# Side-chain requirements of a nanobody directed at a DUF4890 domain-containing protein

The surface covered by the nanobody consists of two helical stretches and the loop between them, on a DUF4890 domain-containing protein from the Bacteroidota/Chlorobiota group. Small residues, including alanine, glycine, threonine and valine, lie among charged side chains of both signs. All structures described here are computed models, and the effects on binding are predictions drawn from their interfaces, not measurements.

Target sequence: MKKTVFFIFAVLFTVFSSIDAQTPVVKKRQMNQQTRINQGVKSGELTKRETVKLQKQQRNVRKTKRAAKADGVVTRGERAVIQHKQNKANRNIYRKKHNQLDRD

Starting nanobody (VHH) sequence: QVQLVESGGGLVQAGGSLRLSCAASGIISSDYAVAWYRQDPGKQRALVARIYPDGIIVYDDSVKGRFTISRDNAKNTVHLQMNSLKPEDTAVYYCNAFDLDSERNYWGQGTQVTVSS

In silico complex, binder last:
Amino acid sequence: MKKTVFFIFAVLFTVFSSIDAQTPVVKKRQMNQQTRINQGVKSGELTKRETVKLQKQQRNVRKTKRAAKADGVVTRGERAVIQHKQNKANRNIYRKKHNQLDRD
Amino acid sequence: QVQLVESGGGLVQAGGSLRLSCAASGIISSDYAVAWYRQDPGKQRALVARIYPDGIIVYDDSVKGRFTISRDNAKNTVHLQMNSLKPEDTAVYYCNAFDLDSERNYWGQGTQVTVSS
Repeated sequence: MKKTVFFIFAVLFTVFSSIDAQTPVVKKRQMNQQTRINQGVKSGELTKRETVKLQKQQRNVRKTKRAAKADGVVTRGERAVIQHKQNKANRNIYRKKHNQLDRD
Repeated sequence: QVQLVESGGGLVQAGGSLRLSCAASGIISSDYAVAWYRQDPGKQRALVARIYPDGIIVYDDSVKGRFTISRDNAKNTVHLQMNSLKPEDTAVYYCNAFDLDSERNYWGQGTQVTVSS
């Protein structure tokens, strides 16, 4: 009984450590991009319509990350897709906050 | 609930082709990610290919150019076309569906693929 519980706990701990090591930059980038969107809303640099589009893009990145983590292992290919989507989101946040033509 | 049933596995010579099919007992919505995994004896399941909800596809590097994942929402099926098969492709292949709303995984029973040299 106790030995079985210890074995299960040790396996779960190892899995959690591997998952955390696989996507540490993704989480930091998600937090940074959400902060930049929130700041853009507060400052008025982002319109309501732009904010909705950027938030939809952030949700798509989160869905992609959740799917990639479905089995507890994120492959190199899946990390590349997540990174590509975060790069695109980063560019869109920058453009929308600095786009004088889309101030409406 | 979604139940997944794989078929199409078997024995094939190196260089040959197989088409794996996965039939779902429920409707796989656009919010599901679908995938094929493989499991080697004594190892954990490893991703072979995934279709993300937005339609983007990822392949493991070892199968790029040889394998093609597809889904047919009208027939509620997922397929893996396996071309140019190698002995190292020998494994049990599993269909997977992941519901992004409930975060629930669904797995099939697996189908054996054996590639003889």

Residues are numbered sequentially along each chain, without an antibody numbering scheme. In the starting model, the binder's CDR2 reaches both helices, CDR3 lies along target residues Lys63 to Ala70, and Asp31 of CDR1 pairs with Lys63. Framework residues Tyr37 and Leu47 meet the target's loop at Asp71 and Thr75, respectively. Each round makes one mutation in the parent, the best design up to that point, and is judged against it.

1. Asp101 to Gly removes a CDR3 side chain that has no consistent contact with the target. The mutation is predicted to stabilize the complex, and the variant becomes the parent. Gly101 makes no lasting contact either, but elsewhere binder Asp54 now packs against target Asn60, binder Ile56 meets target Lys85, and the backbone of binder Leu100 hydrogen-bonds to target Arg66. The benefit is probably indirect, with the flexibility of glycine perhaps letting the binder settle differently.

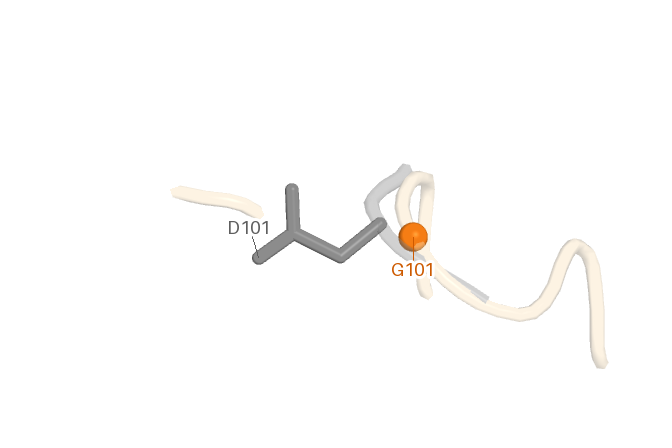
Asp101 to Gly, with the old side chain in gray and the new residue in orange; target residues, blue in the close-ups, are here too distant to be drawn. Only one of the repeated predictions is pictured each time, with dashes for its possible hydrogen bonds; the text goes by what most predictions agree on, which may be fewer bonds.

2. In CDR2, Asp54 rests against target Asn60, hydrogen-bonds to it, and forms a salt bridge with target Lys85. Asp54 to Trp is predicted to destabilize the complex greatly, so the parent is retained. No reliable bound arrangement emerges for the variant. A bulky, neutral indole cannot replace the charge pair and may also crowd this polar site.

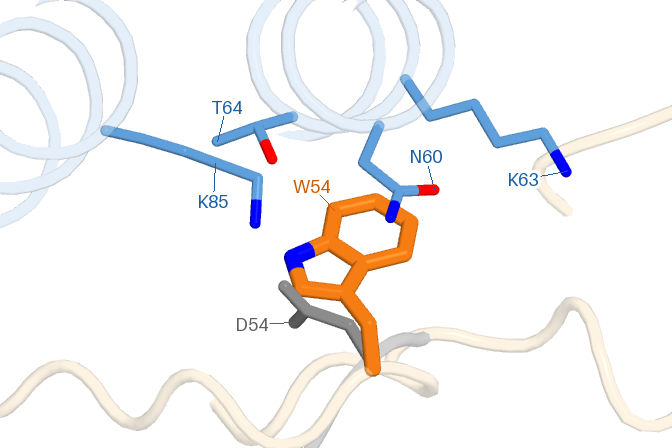
Asp54 to Trp, beside target Asn60, Lys63, Thr64 and Lys85.

3. Arg50 to Tyr replaces the CDR2 residue that forms a salt bridge with target Glu78. A large destabilization is predicted, and the mutation is discarded. The variant cannot be placed on the target with confidence. Tyrosine can donate a hydrogen bond, but it lacks the positive charge that probably makes arginine a good partner for the glutamate.

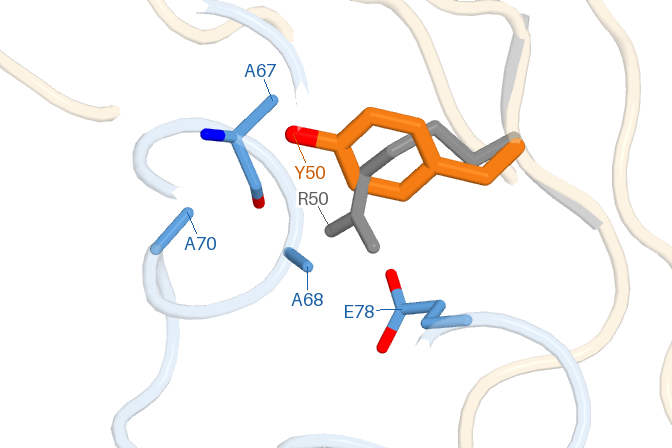
Arg50 to Tyr, laid onto the parent's pose, with target Ala67, Ala68, Ala70 and Glu78.

4. Tyr52 of CDR2 lies against target Thr64 and Ala67 and hydrogen-bonds to Glu78. This round changes Tyr52 to Asp, which is predicted to destabilize the complex severely and is not kept. The new contacts are uncertain. A likely explanation is that aspartate gives up the ring's packing against the helix while bringing a negative charge near Glu78.

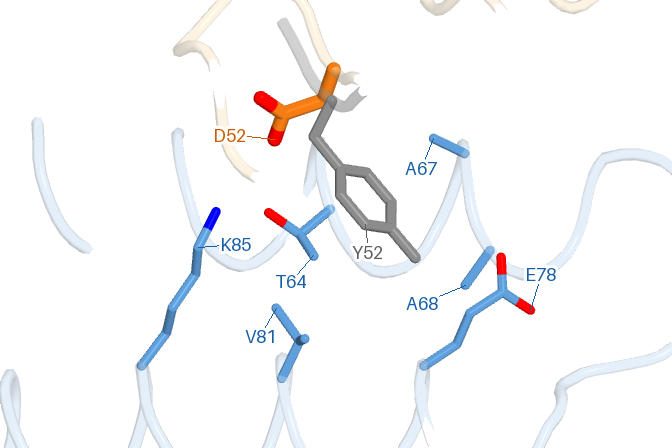
Tyr52 to Asp, superposed on the parent's pose, among target residues including Thr64, Ala67 and Glu78.

5. Asp54 to Thr puts a small, neutral, polar residue in place of the binder's partner for target Asn60 and Lys85. The complex is predicted to be much less stable, and Asp54 stays. Modelling gives no dependable pose. Since threonine is close to aspartate in size, lost charge is a more plausible common cause than bulk for this result and that of tryptophan.

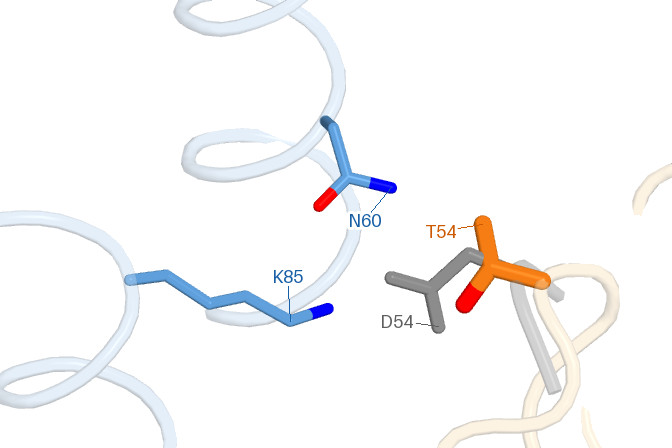
Asp54 to Thr, laid onto the parent's pose, with target Asn60 and Lys85.

6. Val58 of CDR2 sits against target Gly77, Glu78 and Val81, and Val58 to Leu enlarges it by one carbon. The mutation is predicted to destabilize the complex strongly and is set aside. Where the variant would sit is unresolved. Glycine allows a close approach to the target helix, so the space may suit a short, branched valine and leave too little room for leucine.

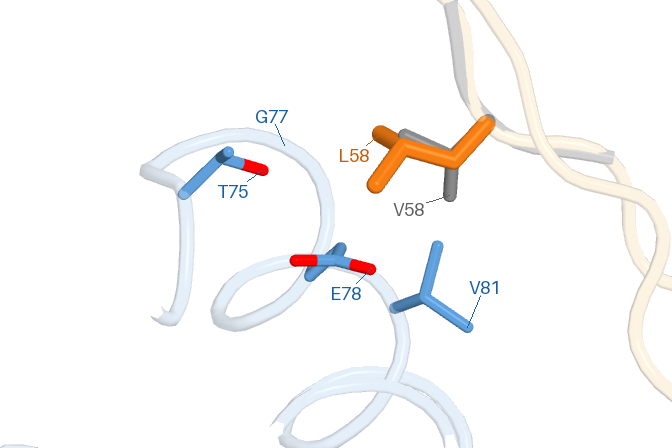
Val58 to Leu, overlaid on the parent's pose, with target Thr75, Gly77, Glu78 and Val81.

7. Phe98 to Glu introduces a charge in CDR3, where the phenyl ring covers target Ala67 and Ala70. The prediction is a large loss of stability, leaving the parent unchanged. No trustworthy interface is obtained. Alanine methyl groups offer a carboxylate nothing in return for the water it would shed, which probably makes glutamate costly here.

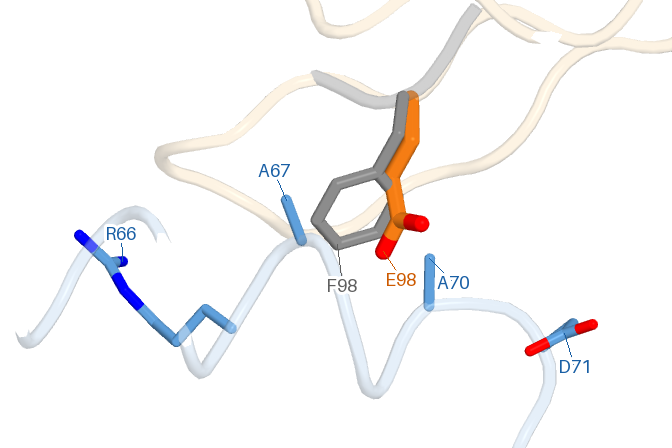
Phe98 to Glu, laid onto the parent's pose, with target Arg66, Ala67, Ala70 and Asp71.

8. Phe98 to Trp substitutes a larger aromatic group for the binder's ring over target Ala67 and Ala70. This too is predicted to destabilize the complex greatly, and it is dropped. The variant's placement is in doubt, but the result suggests that aromatic character is not enough and that the indole may be too large for the space.

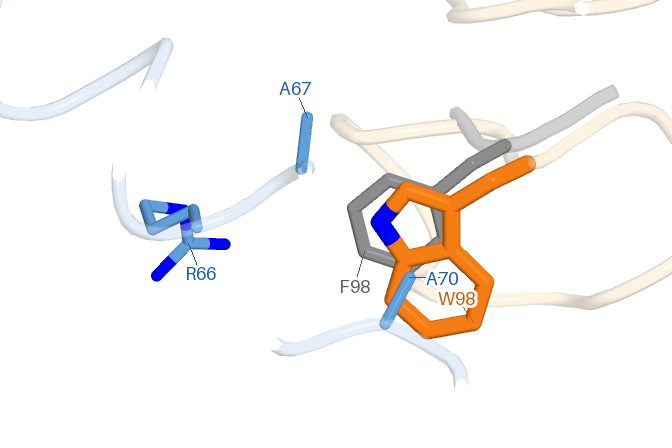
Phe98 to Trp, near target Arg66, Ala67 and Ala70.

9. Phe98 to Met exchanges the ring on those same target alanines for a flexible, nonpolar chain. Predicted stability falls sharply, and the parent stands. The models do not establish what methionine touches. It may lack the flat, rigid face with which phenylalanine covers this part of the helix.

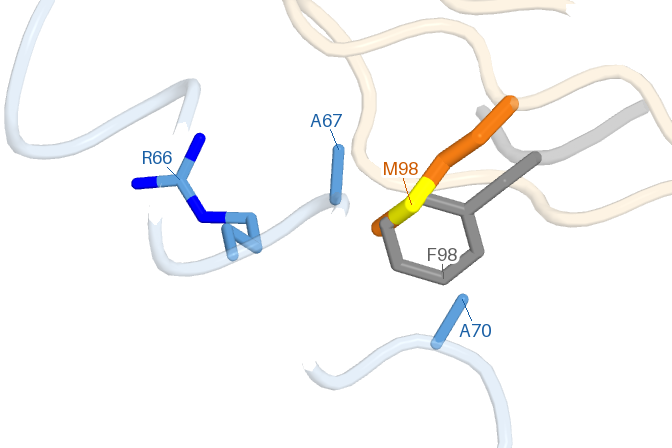
Phe98 to Met, with target Arg66, Ala67 and Ala70.

10. Asp54 to Pro places a cyclic residue at the CDR2 position that engages target Asn60 and Lys85. The mutation is predicted to be strongly destabilizing and is not carried forward. No convincing pose is found. Like tryptophan and threonine, proline removes the carboxylate, the likely shared cause, and it may additionally distort the loop backbone.

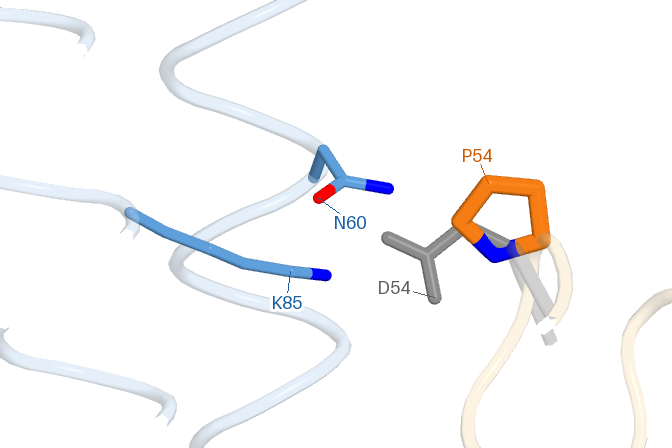
Asp54 to Pro, beside target Asn60 and Lys85.

11. Phe98 to Ile brings a branched aliphatic side chain to the binder position facing target Ala67 and Ala70. It is predicted to destabilize the complex, though less severely than the earlier replacements here, and Phe98 is kept. The bound geometry is again uncertain, so contacts cannot explain the milder penalty. Together, these variants suggest that the size and shape of the phenyl ring matter beyond its hydrophobicity.

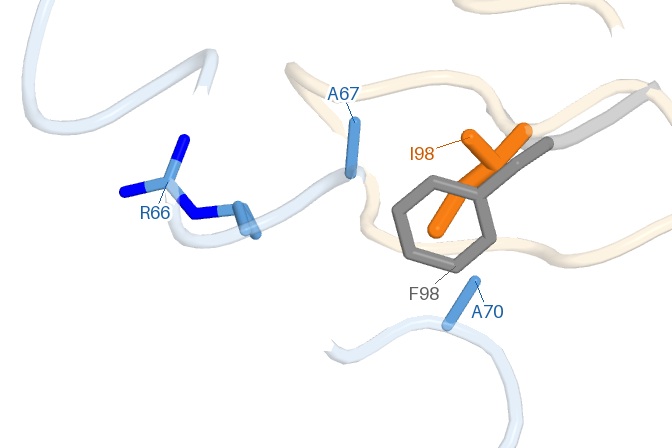
Phe98 to Ile, with target Arg66, Ala67 and Ala70.

12. Tyr52 to Arg sets a long, positive side chain where the binder's tyrosine contacts target Thr64, Ala67 and Glu78. A much less stable complex is predicted, and the variant is rejected. It has no well-defined position on the target. Although arginine could in principle pair with Glu78, it probably packs less well than the ring and may be repelled by nearby target lysines.

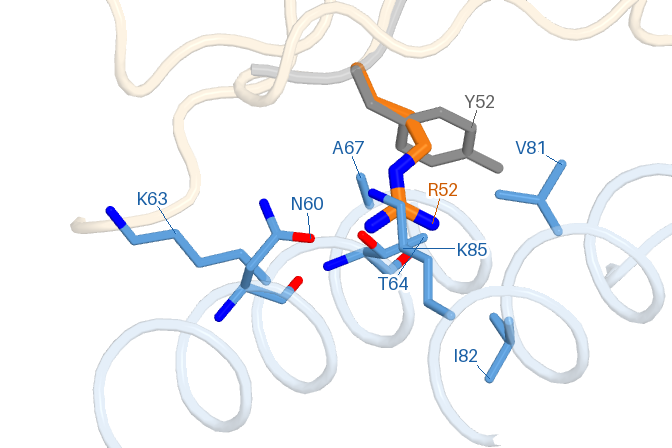
Tyr52 to Arg, superposed on the parent's pose, among target residues including Lys63, Thr64, Ala67 and Lys85.

13. Ile56 of CDR2 leans on target Val81 and Lys85, and Ile56 to Thr makes it smaller and more polar. The mutation is predicted to stabilize the complex and joins Gly101 in the parent. Thr56 packs against the same residues, so the contacts alone do not explain the gain. Threonine keeps the branched shape, and its hydroxyl may be better suited to the neighbourhood of a charged lysine.

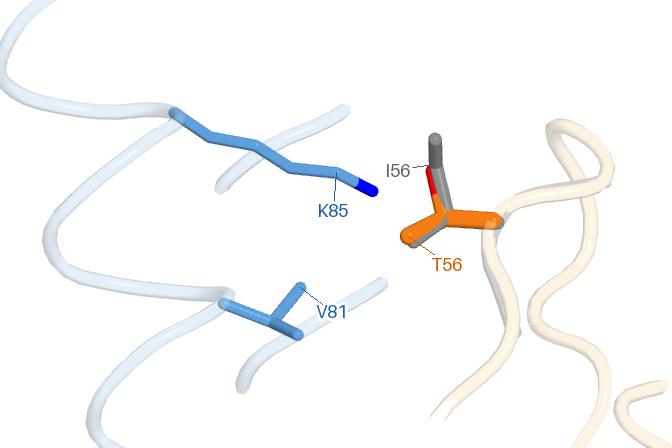
Ile56 to Thr, beside target Val81 and Lys85.

14. In this parent, binder Arg50 touches target Ala67 as well as forming its salt bridge with Glu78. Arg50 to Val is predicted to destabilize the complex greatly, and arginine is retained. The variant's interface cannot be modelled reliably. Valine is uncharged and much shorter, so the loss of the ion pair is again the probable cause.

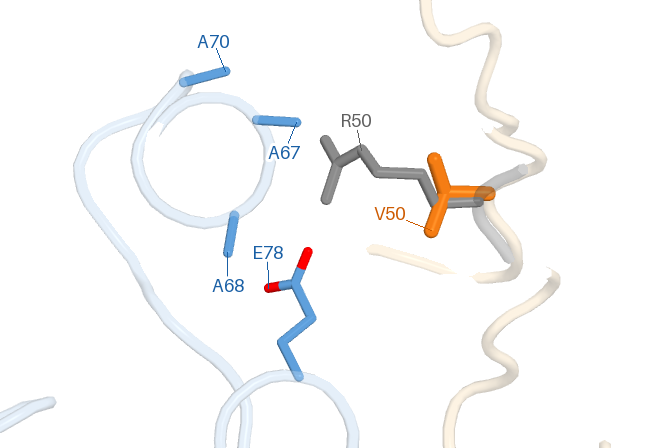
Arg50 to Val, laid onto the parent's pose, with target Ala67, Ala68, Ala70 and Glu78.

15. Glu103 to Gly deletes a CDR3 side chain that lies against target Arg66 and forms a salt bridge with it. Predicted stability is about the same, and the parent keeps Glu103. Glycine only grazes Arg66. The lost salt bridge apparently contributes little on balance, perhaps because water competes for these charges or because added loop flexibility compensates.

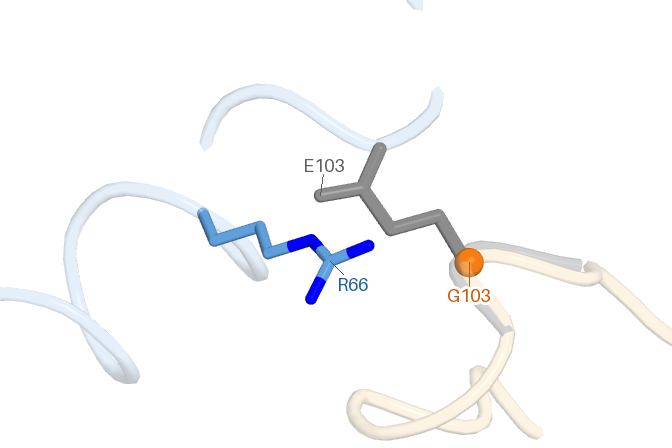
Glu103 to Gly, with target Arg66.

16. Tyr52 to Phe removes the hydroxyl from the CDR2 residue that packs against target Thr64 and Ala67 and hydrogen-bonds to Glu78. The complex is predicted to be stabilized, and this variant becomes the parent. Phe52 loses the hydrogen bond but packs against Ala68 and Glu78 as well as Thor64 and Ala67. Elsewhere, binder Asp31 gains packing with target Lys63, while binder Leu100 loses its contact with Ala67. Taken with the aspartate and arginine variants, this suggests that the ring is the valuable feature and fits more snugly without the hydroxyl.

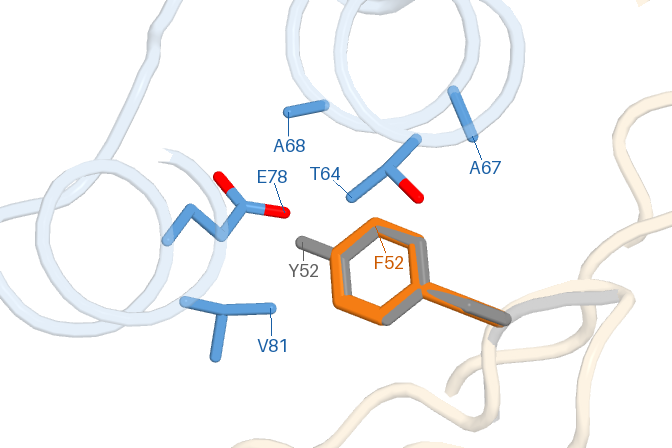
Tyr52 to Phe, with target Thr64, Ala67, Ala68, Glu78 and Val81.

17. Ser30 to Asp adds a negative charge at a CDR1 position with no persistent target contact. The mutation is predicted to leave stability essentially unchanged and is not adopted. Asp30 also finds no regular partner. Binder Leu100 regains its contact with target Ala67 and binder Asp31 loses its packing against target Lys63, shifts that may offset each other or simply matter little.

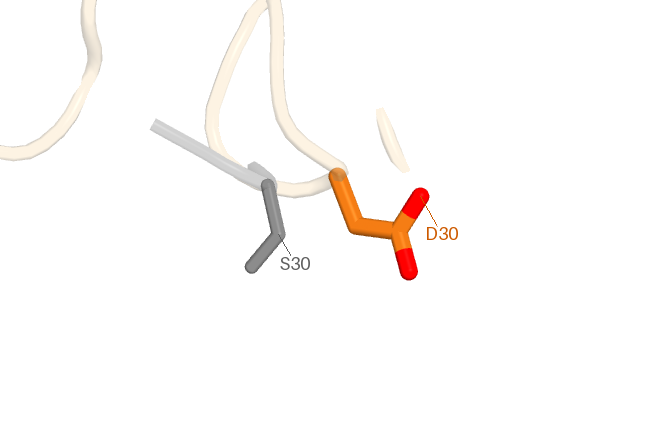
Ser30 to Asp, with no target residue near enough to be drawn.

18. Ile28 to Leu alters the branching of another CDR1 residue that does not steadily engage the target. Neither stabilization nor destabilization of note is predicted, and the parent remains. Leu28 likewise stays out of regular contact, which probably accounts for the neutral result.

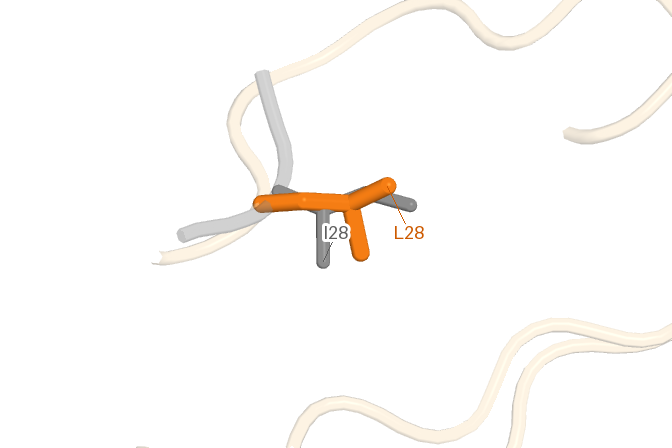
Ile28 to Leu, with no target residue within drawing range.

19. Arg50 to Ser puts a small hydroxyl side chain in place of the binder's salt-bridge partner for target Glu78. The predicted destabilization is large, and the mutation is discarded. No credible bound pose results. Aromatic, aliphatic and small polar replacements all fare poorly here, which points to a need for arginine's positive charge and reach.

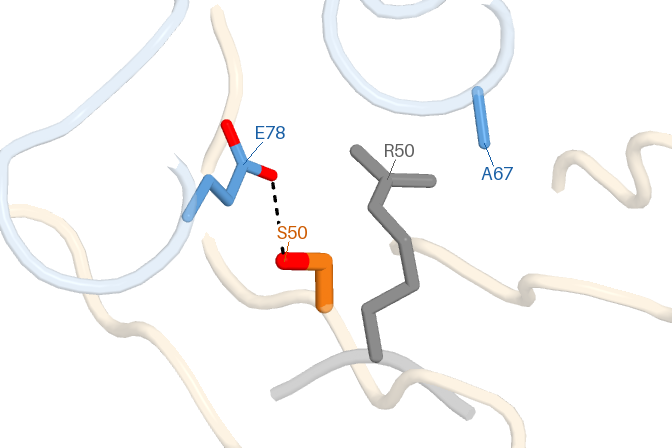
Arg50 to Ser, near target Ala67 and Glu78.

The best design is the parent established in round 16, which carries Asp101 to Gly, Ile56 to Thr and Tyr52 to Phe. It is predicted to form a far more stable complex than the starting nanobody, and its interface is modelled with confidence. In this model, binder Thr56 also hydrogen-bonds to target Lys85, a possible contribution to the gain in round 13.

Final nanobody sequence: QVQLVESGGGLVQAGGSLRLSCAASGIISSDYAVAWYRQDPGKQRALVARIFPDGTIVYDDSVKGRFTISRDNAKNTVHLQMNSLKPEDTAVYYCNAFDLGSERNYWGQGTQVTVSS

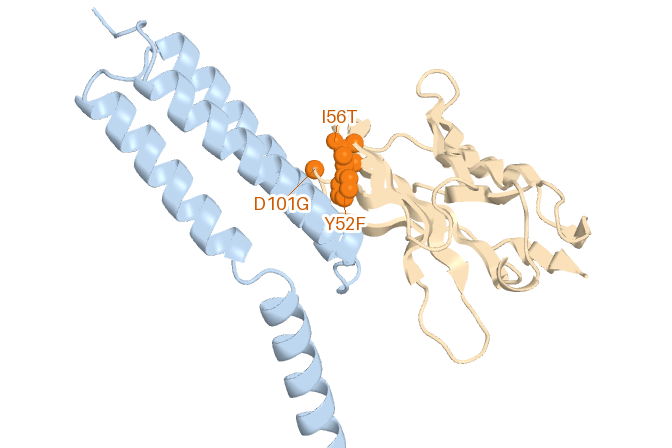
The whole final complex, with the target in pale blue, the binder in pale orange and the side chains that differ from the start as orange spheres.

Against this target, the predictions favor closely fitted nonpolar side chains over the small helical residues, supported by specific charge pairs. Phenylalanine is preferred at binder position 52, over target Thr64, Ala67 and Ala68, and at position 98, over Ala67 and Ala70. Binder Arg50 supplies the positive charge for target Glu78, and binder Asp54 the carboxylate for target Asn60 and Lys85. Short, branched residues suit the surface around target Val81, with threonine at binder position 56 and valine at 58, while glycine at 101 appears to help indirectly. The binder's Asp31, Tyr37, Leu47, Leu100 and Asn105 also make contacts, but their importance is untested.

The predictions argue against neutral replacements for binder Arg50 or Asp54, charged residues at 52, glutamate or differently shaped hydrophobic groups at 98, and a longer side chain at 58. The changes tried at 28, 30 and 103 make little predicted difference. A modelled polar contact is therefore not always worth preserving: the Glu103 salt bridge and the Tyr52 hydrogen bond appear dispensable, whereas the favored designs all keep the charges at 50 and 54 and the rings at 52 and 98.